Single changes to a nanobody designed against lipoprotein NlpC

Target, lipoprotein NlpC from Gammaproteobacteria: MNVPLSSSPSFTNVYKEWKGTPYKLGGTTQKGIDCSAFVQVGFADVLNMQLPRTTAEQARKGKWVDIKALKKGDLVFFKTGRRLRHVGIYMGNSEFLHASTSQGVMISNLKNPYWQRTYWQARRITP

Starting nanobody, numbered sequentially like the target: EVQLVESGGGVVQPGGSLRLSCVASRITSDDYAMAWYRQTPGNQRDWLATIISGPPPDYADSVKGRFTVSRDNAKNTVYLQMNSLRPEDTALYYCRDVLDDYWGQGTLVTVSS

Structure prediction before any mutation:
Amino acid sequence: MNVPLSSSPSFTNVYKEWKGTPYKLGGTTQKGIDCSAFVQVGFADVLNMQLPRTTAEQARKGKWVDIKALKKGDLVFFKTGRRLRHVGIYMGNSEFLHASTSQGVMISNLKNPYWQRTYWQARRITP
Amino acid sequence: EVQLVESGGGVVQPGGSLRLSCVASRITSDDYAMAWYRQTPGNQRDWLATIISGPPPDYADSVKGRFTVSRDNAKNTVYLQMNSLRPEDTALYYCRDVLDDYWGQGTLVTVSS
């Protein structure tokens, strides 16, 4: 029953495979991917979980988590415009993995002023 | 395992500058994700800056405009240039490998007159 703490797959391995993949609204591949589809990739690969396709649906899954109680694998959500929402995967140490609209797949920090200002909520998804 | 070694800490007057260095002794890669954090006694480590291959560097609001992170690919070294230092910048400064989850031992910066 014992699985090593460092056993693959991991979110850092998902980053290494997908880094630099450009953002494409509605995209699902390494030629272009959007934020919620990238989260689907991460959860399928690392946690063997299926998530809904859209950010809005993902934002209603699991249970709410206070920002001070975040753990690796929690989803972090942002309000990036009047009707625009964004999602990433928390990696610990205020870091999160996401497909950035401007930079593609990358790692950002929740304490960056933009991400702090746009922060909405976090969710913990359990099977 | 990777060893990260910070250096360049010391005592400096308010308004002064320091440059911290972080050398990754066992990893050579043009593919990197490195960050700087700092810590005061009794507090959690505070994120300062991230530099990863590809996008521009990213900064915490408290240091933006005063601190600059950079990397010398040939030396596998990440730098934190700290300008206009203030007493509240006094802390133990850590280099972090984000991808492999390693931390250095830290280098102490004291800003005092």

All structures and binding effects described here were predicted by computation, and none was measured in the laboratory.

(1) The first change was Y102M, and predicted binding improved over the starting design. Neither the tyrosine nor the methionine at this CDR3 position kept a steady contact with the target, so the contacts did not explain the gain. M102 was carried forward.

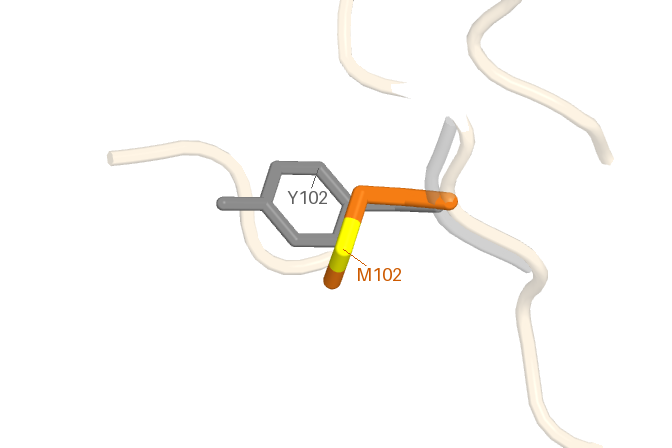
Y102M, with no target residue near enough to draw; close-ups show the old side chain in gray, the new in orange and target residues in blue. Throughout, dashed lines are the polar contacts of just the one model drawn; the text goes by what most predictions agree on, which may be fewer bonds.

(2) The D100Y variant's predicted affinity was higher than that of the best design so far. In CDR3, D100 had formed a salt bridge with target K16 in the starting design but by now only grazed it. The tyrosine made a hydrogen bond to that lysine, perhaps because it reached farther. Y100 was kept.

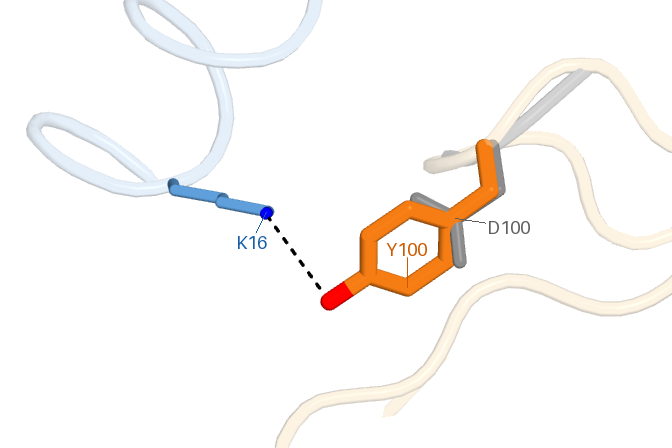
D100Y beside target K16.

(3) Under D58I, the modelled interface became weaker. D58 in CDR2 had rested against target N112 and hydrogen-bonded to it, whereas isoleucine lay against target S108 instead. A hydrocarbon side chain cannot accept a hydrogen bond from an asparagine amide, which probably accounted for the loss. D58 was retained.

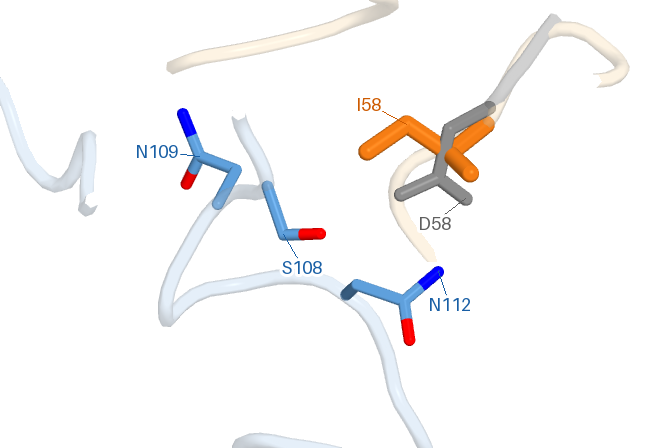
D58I with target S108, N109 and N112.

(4) R96K, applied to CDR3, yielded a binder predicted to be looser. Arginine had both packed against target E95 and formed a salt bridge with it. Lysine preserved the bridge but packed against target N93 instead. Charge alone thus seemed insufficient, and the broad guanidinium group may have engaged the glutamate more fully. R96 stayed.

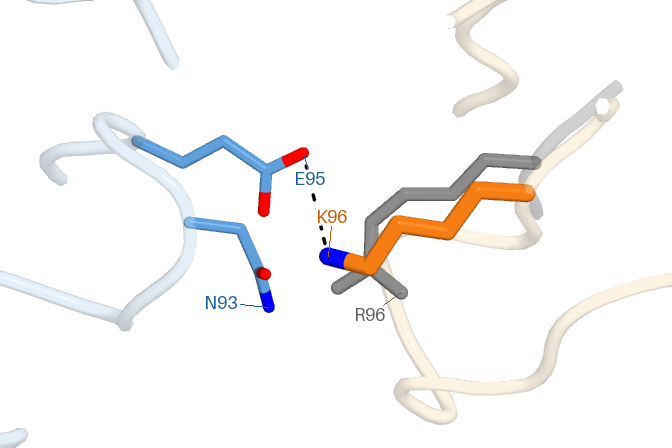
R96K with target N93 and E95.

(5) With P55F, the best design so far was outperformed by a large margin in predicted binding. Proline in CDR2 had touched target Q103 and M106, and phenylalanine added target K19 to these. Its ring plausibly covered more of the nonpolar portions of these long side chains. Nearby, the backbone of binder S53 gained a hydrogen bond to K19, and binder P56 came to rest on Q103. Binder D31 stopped packing against K19, as did binder I52 against M106, so the benefit may have reflected a resettling of the loop as well as the ring itself. F55 was adopted, joining Y100 and M102.

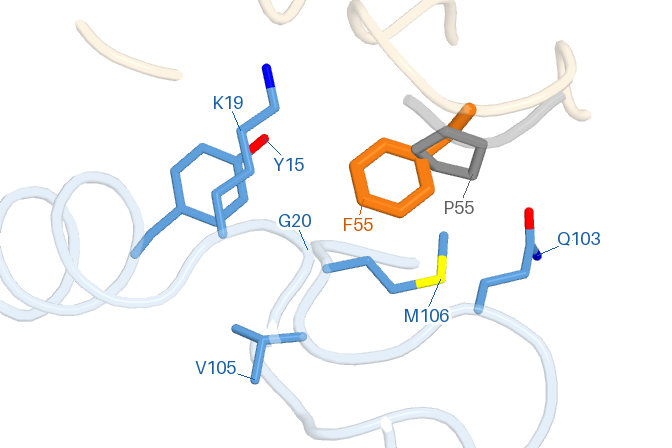
P55F among target Y15, K19, G20, Q103, V105 and M106.

(6) The next change was V98L, and predicted binding worsened greatly. Valine in CDR3 had sat against target strand residues E95 and I107. The variant took a different pose, in which leucine lay against target N112, P113 and Y114 and made a backbone hydrogen bond to N112. The original site may have had no room for the longer side chain. V98 was retained.

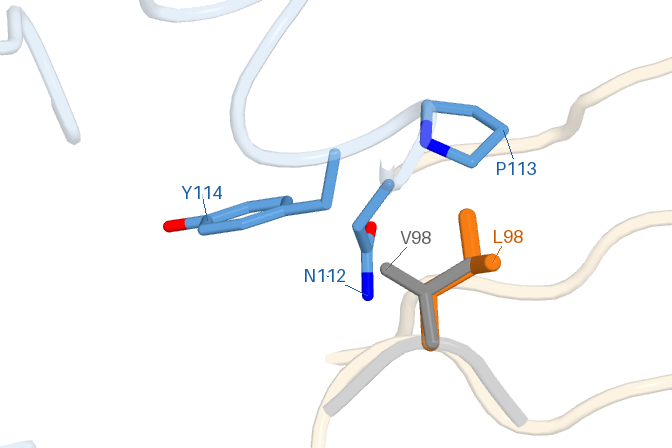
V98L with target N112, P113 and Y114, the old binder superimposed on the new pose.

(7) The D31T variant's computed affinity was far lower than that of the best design so far. D31 in CDR1 had formed a salt bridge with target K19, which neutral threonine could not reproduce, and the variant could not be placed reliably on the target. This suggested that the ion pair helped anchor the binder. The change was discarded.

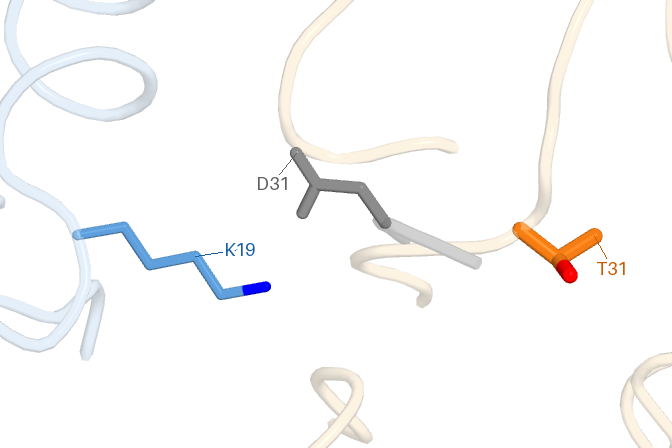
D31T near target K19, the variant superimposed on the earlier pose.

(8) Under F55W, the predicted interface became much weaker. Phenylalanine had fitted against target K19, Q103 and M106, but with tryptophan the binder's position was uncertain. The site apparently rewarded a single aromatic ring over proline without accommodating the wider indole. F55 stayed.

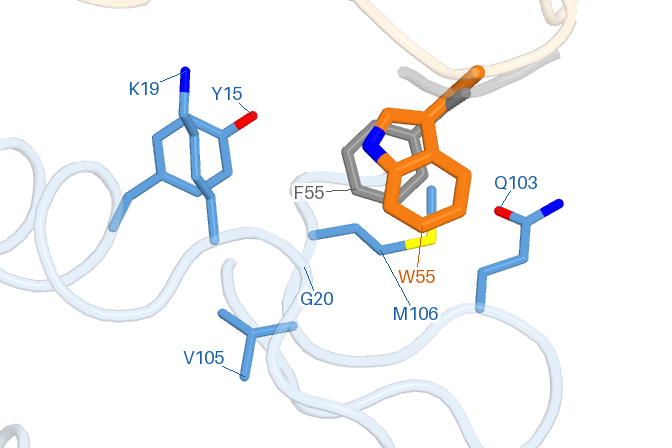
F55W among target Y15, K19, G20, Q103, V105 and M106.

(9) S53A yielded a far looser binder in the prediction. Serine in CDR2 had hydrogen-bonded to target K19 through both backbone and side chain, while alanine scarcely reached the lysine. Although only the hydroxyl was removed, both bonds disappeared, suggesting that it also helped hold the backbone against K19. S53 was retained.

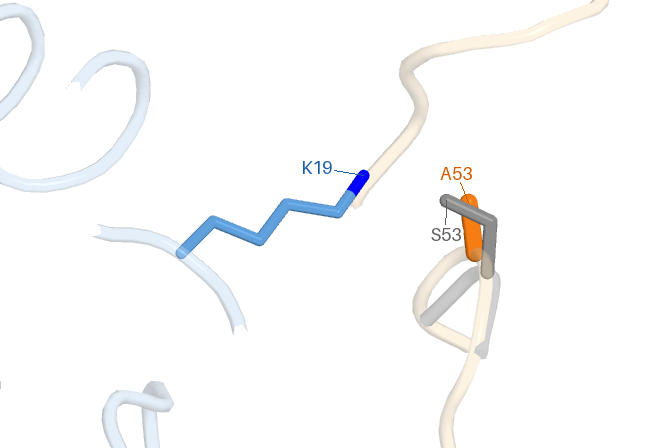
S53A beside target K19.

(10) Against S53R, the best design so far remained much the better predicted binder. The serine's hydrogen bonds to target K19 gave way to a model with no dependable binding arrangement. Arginine would have brought bulk and positive charge next to the lysine, and could not have replaced the hydroxyl as an acceptor. The change was dropped.

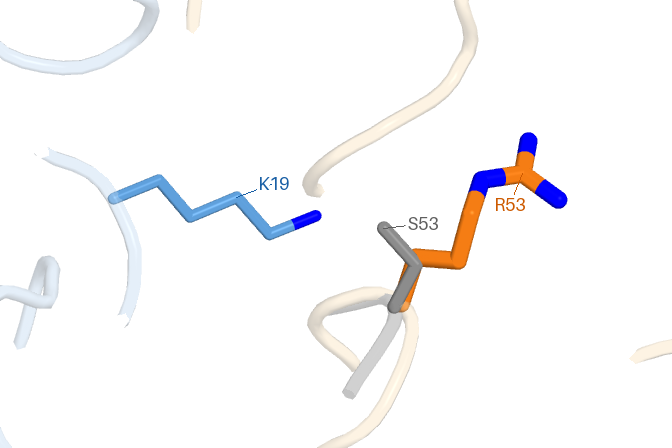
S53R near target K19, the variant superimposed on the earlier pose.

(11) The change examined next was D101R, and computed binding deteriorated sharply. Aspartate in CDR3 had only brushed target N93. Arginine gained a hydrogen bond to the backbone of target M91 but came close to the positive charge of target K72. Repulsion may have outweighed the new bond, even at a position that had made little direct contact. D101 stayed.

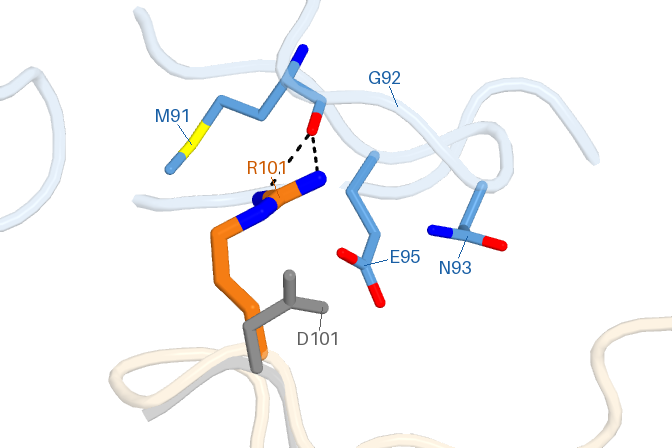
D101R with target M91, G92, N93 and E95.

(12) The D58T variant's predicted affinity was far below that of the best design so far. Aspartate had hydrogen-bonded to target N112 and packed against it, whereas threonine left the complex without a trustworthy pose. Together with D58I, this suggested that the site needed the carboxylate's reach or geometry, which a short hydroxyl-bearing side chain did not supply. D58 was retained.

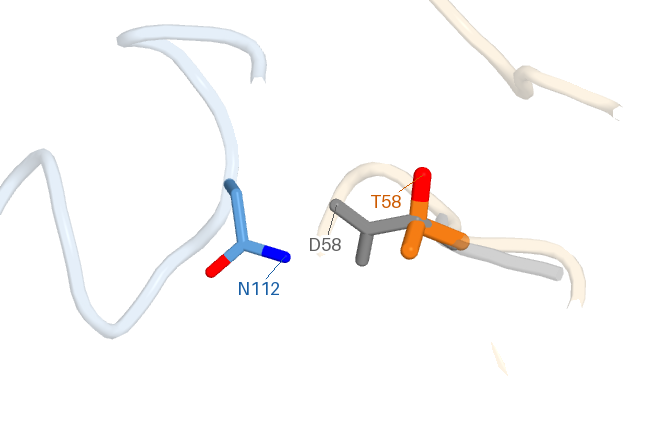
D58T beside target N112.

(13) Under D31E, the modelled interface became much weaker. Glutamate preserved the negative charge that had paired with target K19, yet no reliable placement of the binder emerged. Since neutral threonine had also fared poorly, the salt bridge seemed to depend on both the charge and the length of aspartate. D31 stayed.

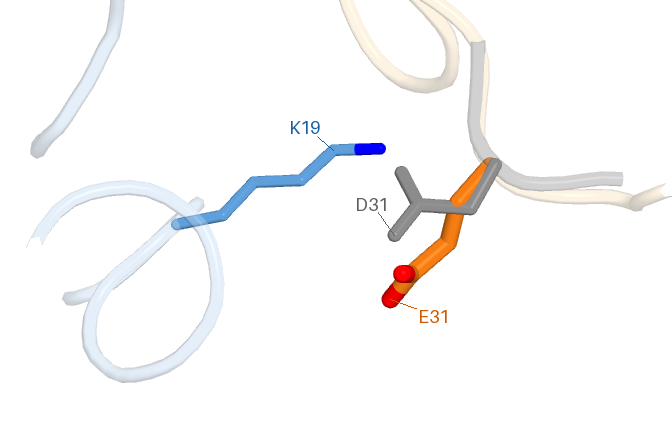
D31E near target K19, the variant superimposed on the earlier pose.

(14) L99P produced a binder predicted to be far looser. Leucine in CDR3 had lain against T12 and Y15 on a target helix, and the proline variant had no well-defined binding mode. Proline would have shortened the hydrophobic reach and constrained the loop backbone, and either effect could have been responsible. L99 was retained.

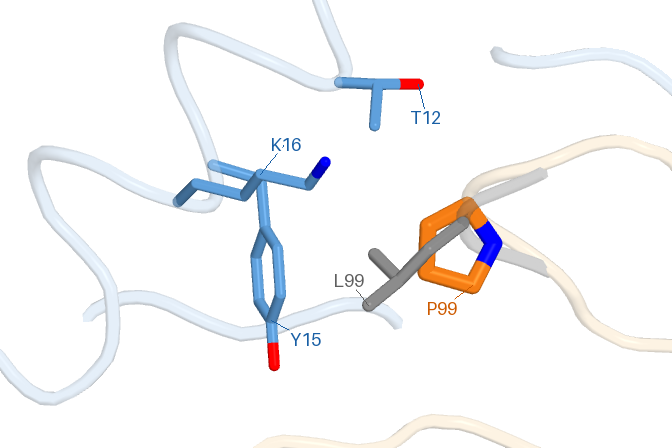
L99P near target T12, Y15 and K16, the variant superimposed on the earlier pose.

(15) With I52F, the best design so far remained the better binder in the prediction. Both side chains at this CDR2 position packed against target I107, but binder P56 lost its contact with target Q103 in the variant. The larger ring found no new partner and may have nudged the loop out of place. I52 stayed.

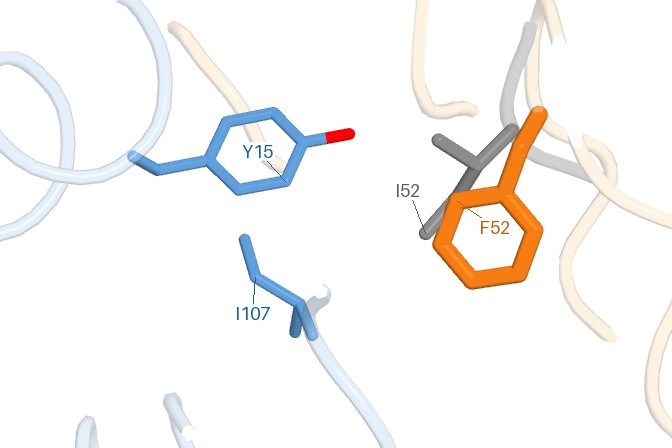
I52F with target Y15 and I107.

(16) For S53Y, predicted binding worsened greatly. In place of the serine's hydrogen bonds to target K19, tyrosine made no lasting contact. The pose shifted, and binder F55 also lost its packing against K19. Considered alongside the alanine and arginine variants, this suggested that the position needed a hydroxyl held close to the backbone. S53 was retained.

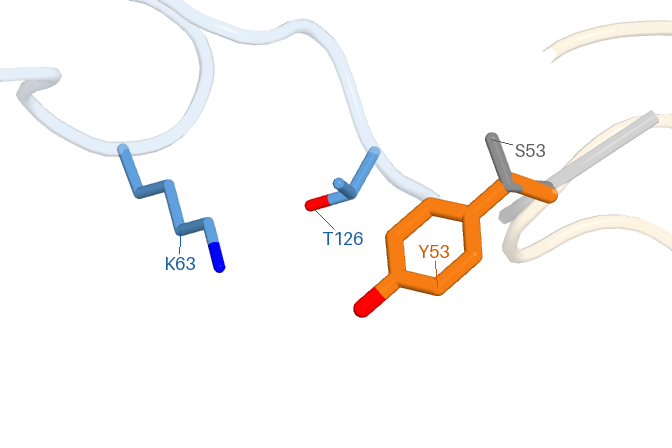
S53Y with target K63 and T126, the old binder superimposed on the new pose.

(17) The R96T variant's predicted affinity was far lower than that of the best design so far. Arginine had packed against target N93 and E95 and formed a salt bridge with the latter. With short, neutral threonine, the binder could not be positioned with confidence. The loss was greater than with lysine, consistent with a need for positive charge and a further preference for arginine's shape. R96 stayed.

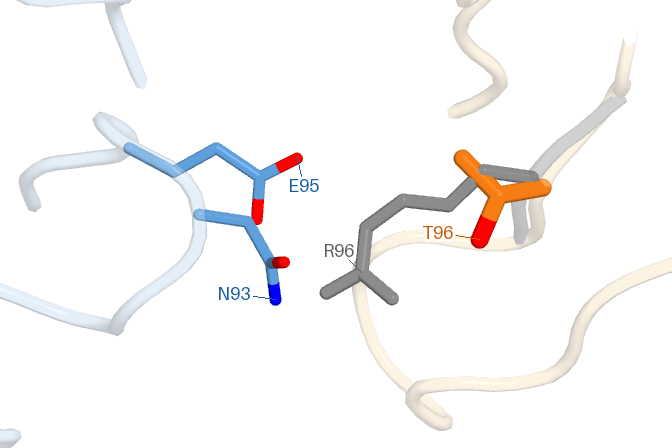
R96T near target N93 and E95, the variant superimposed on the earlier pose.

The best design overall was variant 5, which combined P55F, D100Y and Y102M. Its predicted binding was far better than that of the starting design, and its interface was modelled with confidence.

Final sequence: EVQLVESGGGVVQPGGSLRLSCVASRITSDDYAMAWYRQTPGNQRDWLATIISGFPPDYADSVKGRFTVSRDNAKNTVYLQMNSLRPEDTALYYCRDVLYDMWGQGTLVTVSS

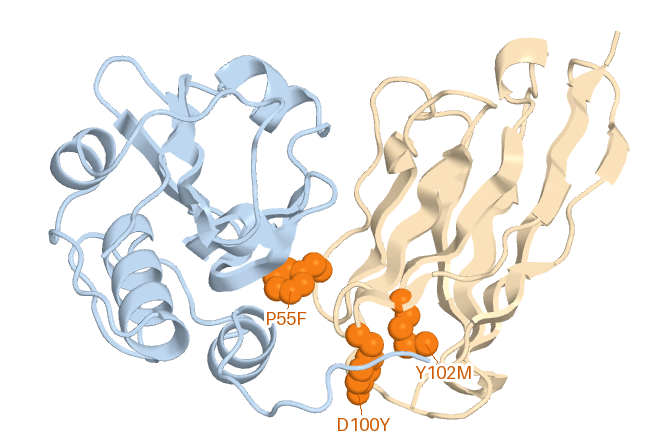
The final complex, with the target in pale blue, the binder in pale orange and the side chains that differ from the start as orange spheres.

For this target, the predictions favored a binder that surrounded target K19 with a short acid at position 31, a small hydroxyl at 53 and a phenyl ring at 55, the ring also covering target Q103 and M106. They favored arginine at 96 opposite target E95 and aspartate at 58 opposite target N112. Aliphatic side chains suited the remaining tested contacts, with binder I52 and V98 against target I107 and binder L99 against target T12 and Y15. Tyrosine at 100 and methionine at 102 were also preferred, although neither held a steady contact in the final model.

The framework supplied further contacts that were never varied. Binder Y37 hydrogen-bonded to target E95 and the N93 backbone, binder W47 lay against target N109, K111 and N112, and binder D61 and W103 rested on target P113 and N93, respectively.

The predictions disfavored enlarging binder I52, F55 or V98, placing proline at 99, and bringing positive charge near target lysines at 53 or 101. Even the conservative changes D31E and R96K lowered predicted binding, suggesting that this surface required the right length and shape as well as the right charge.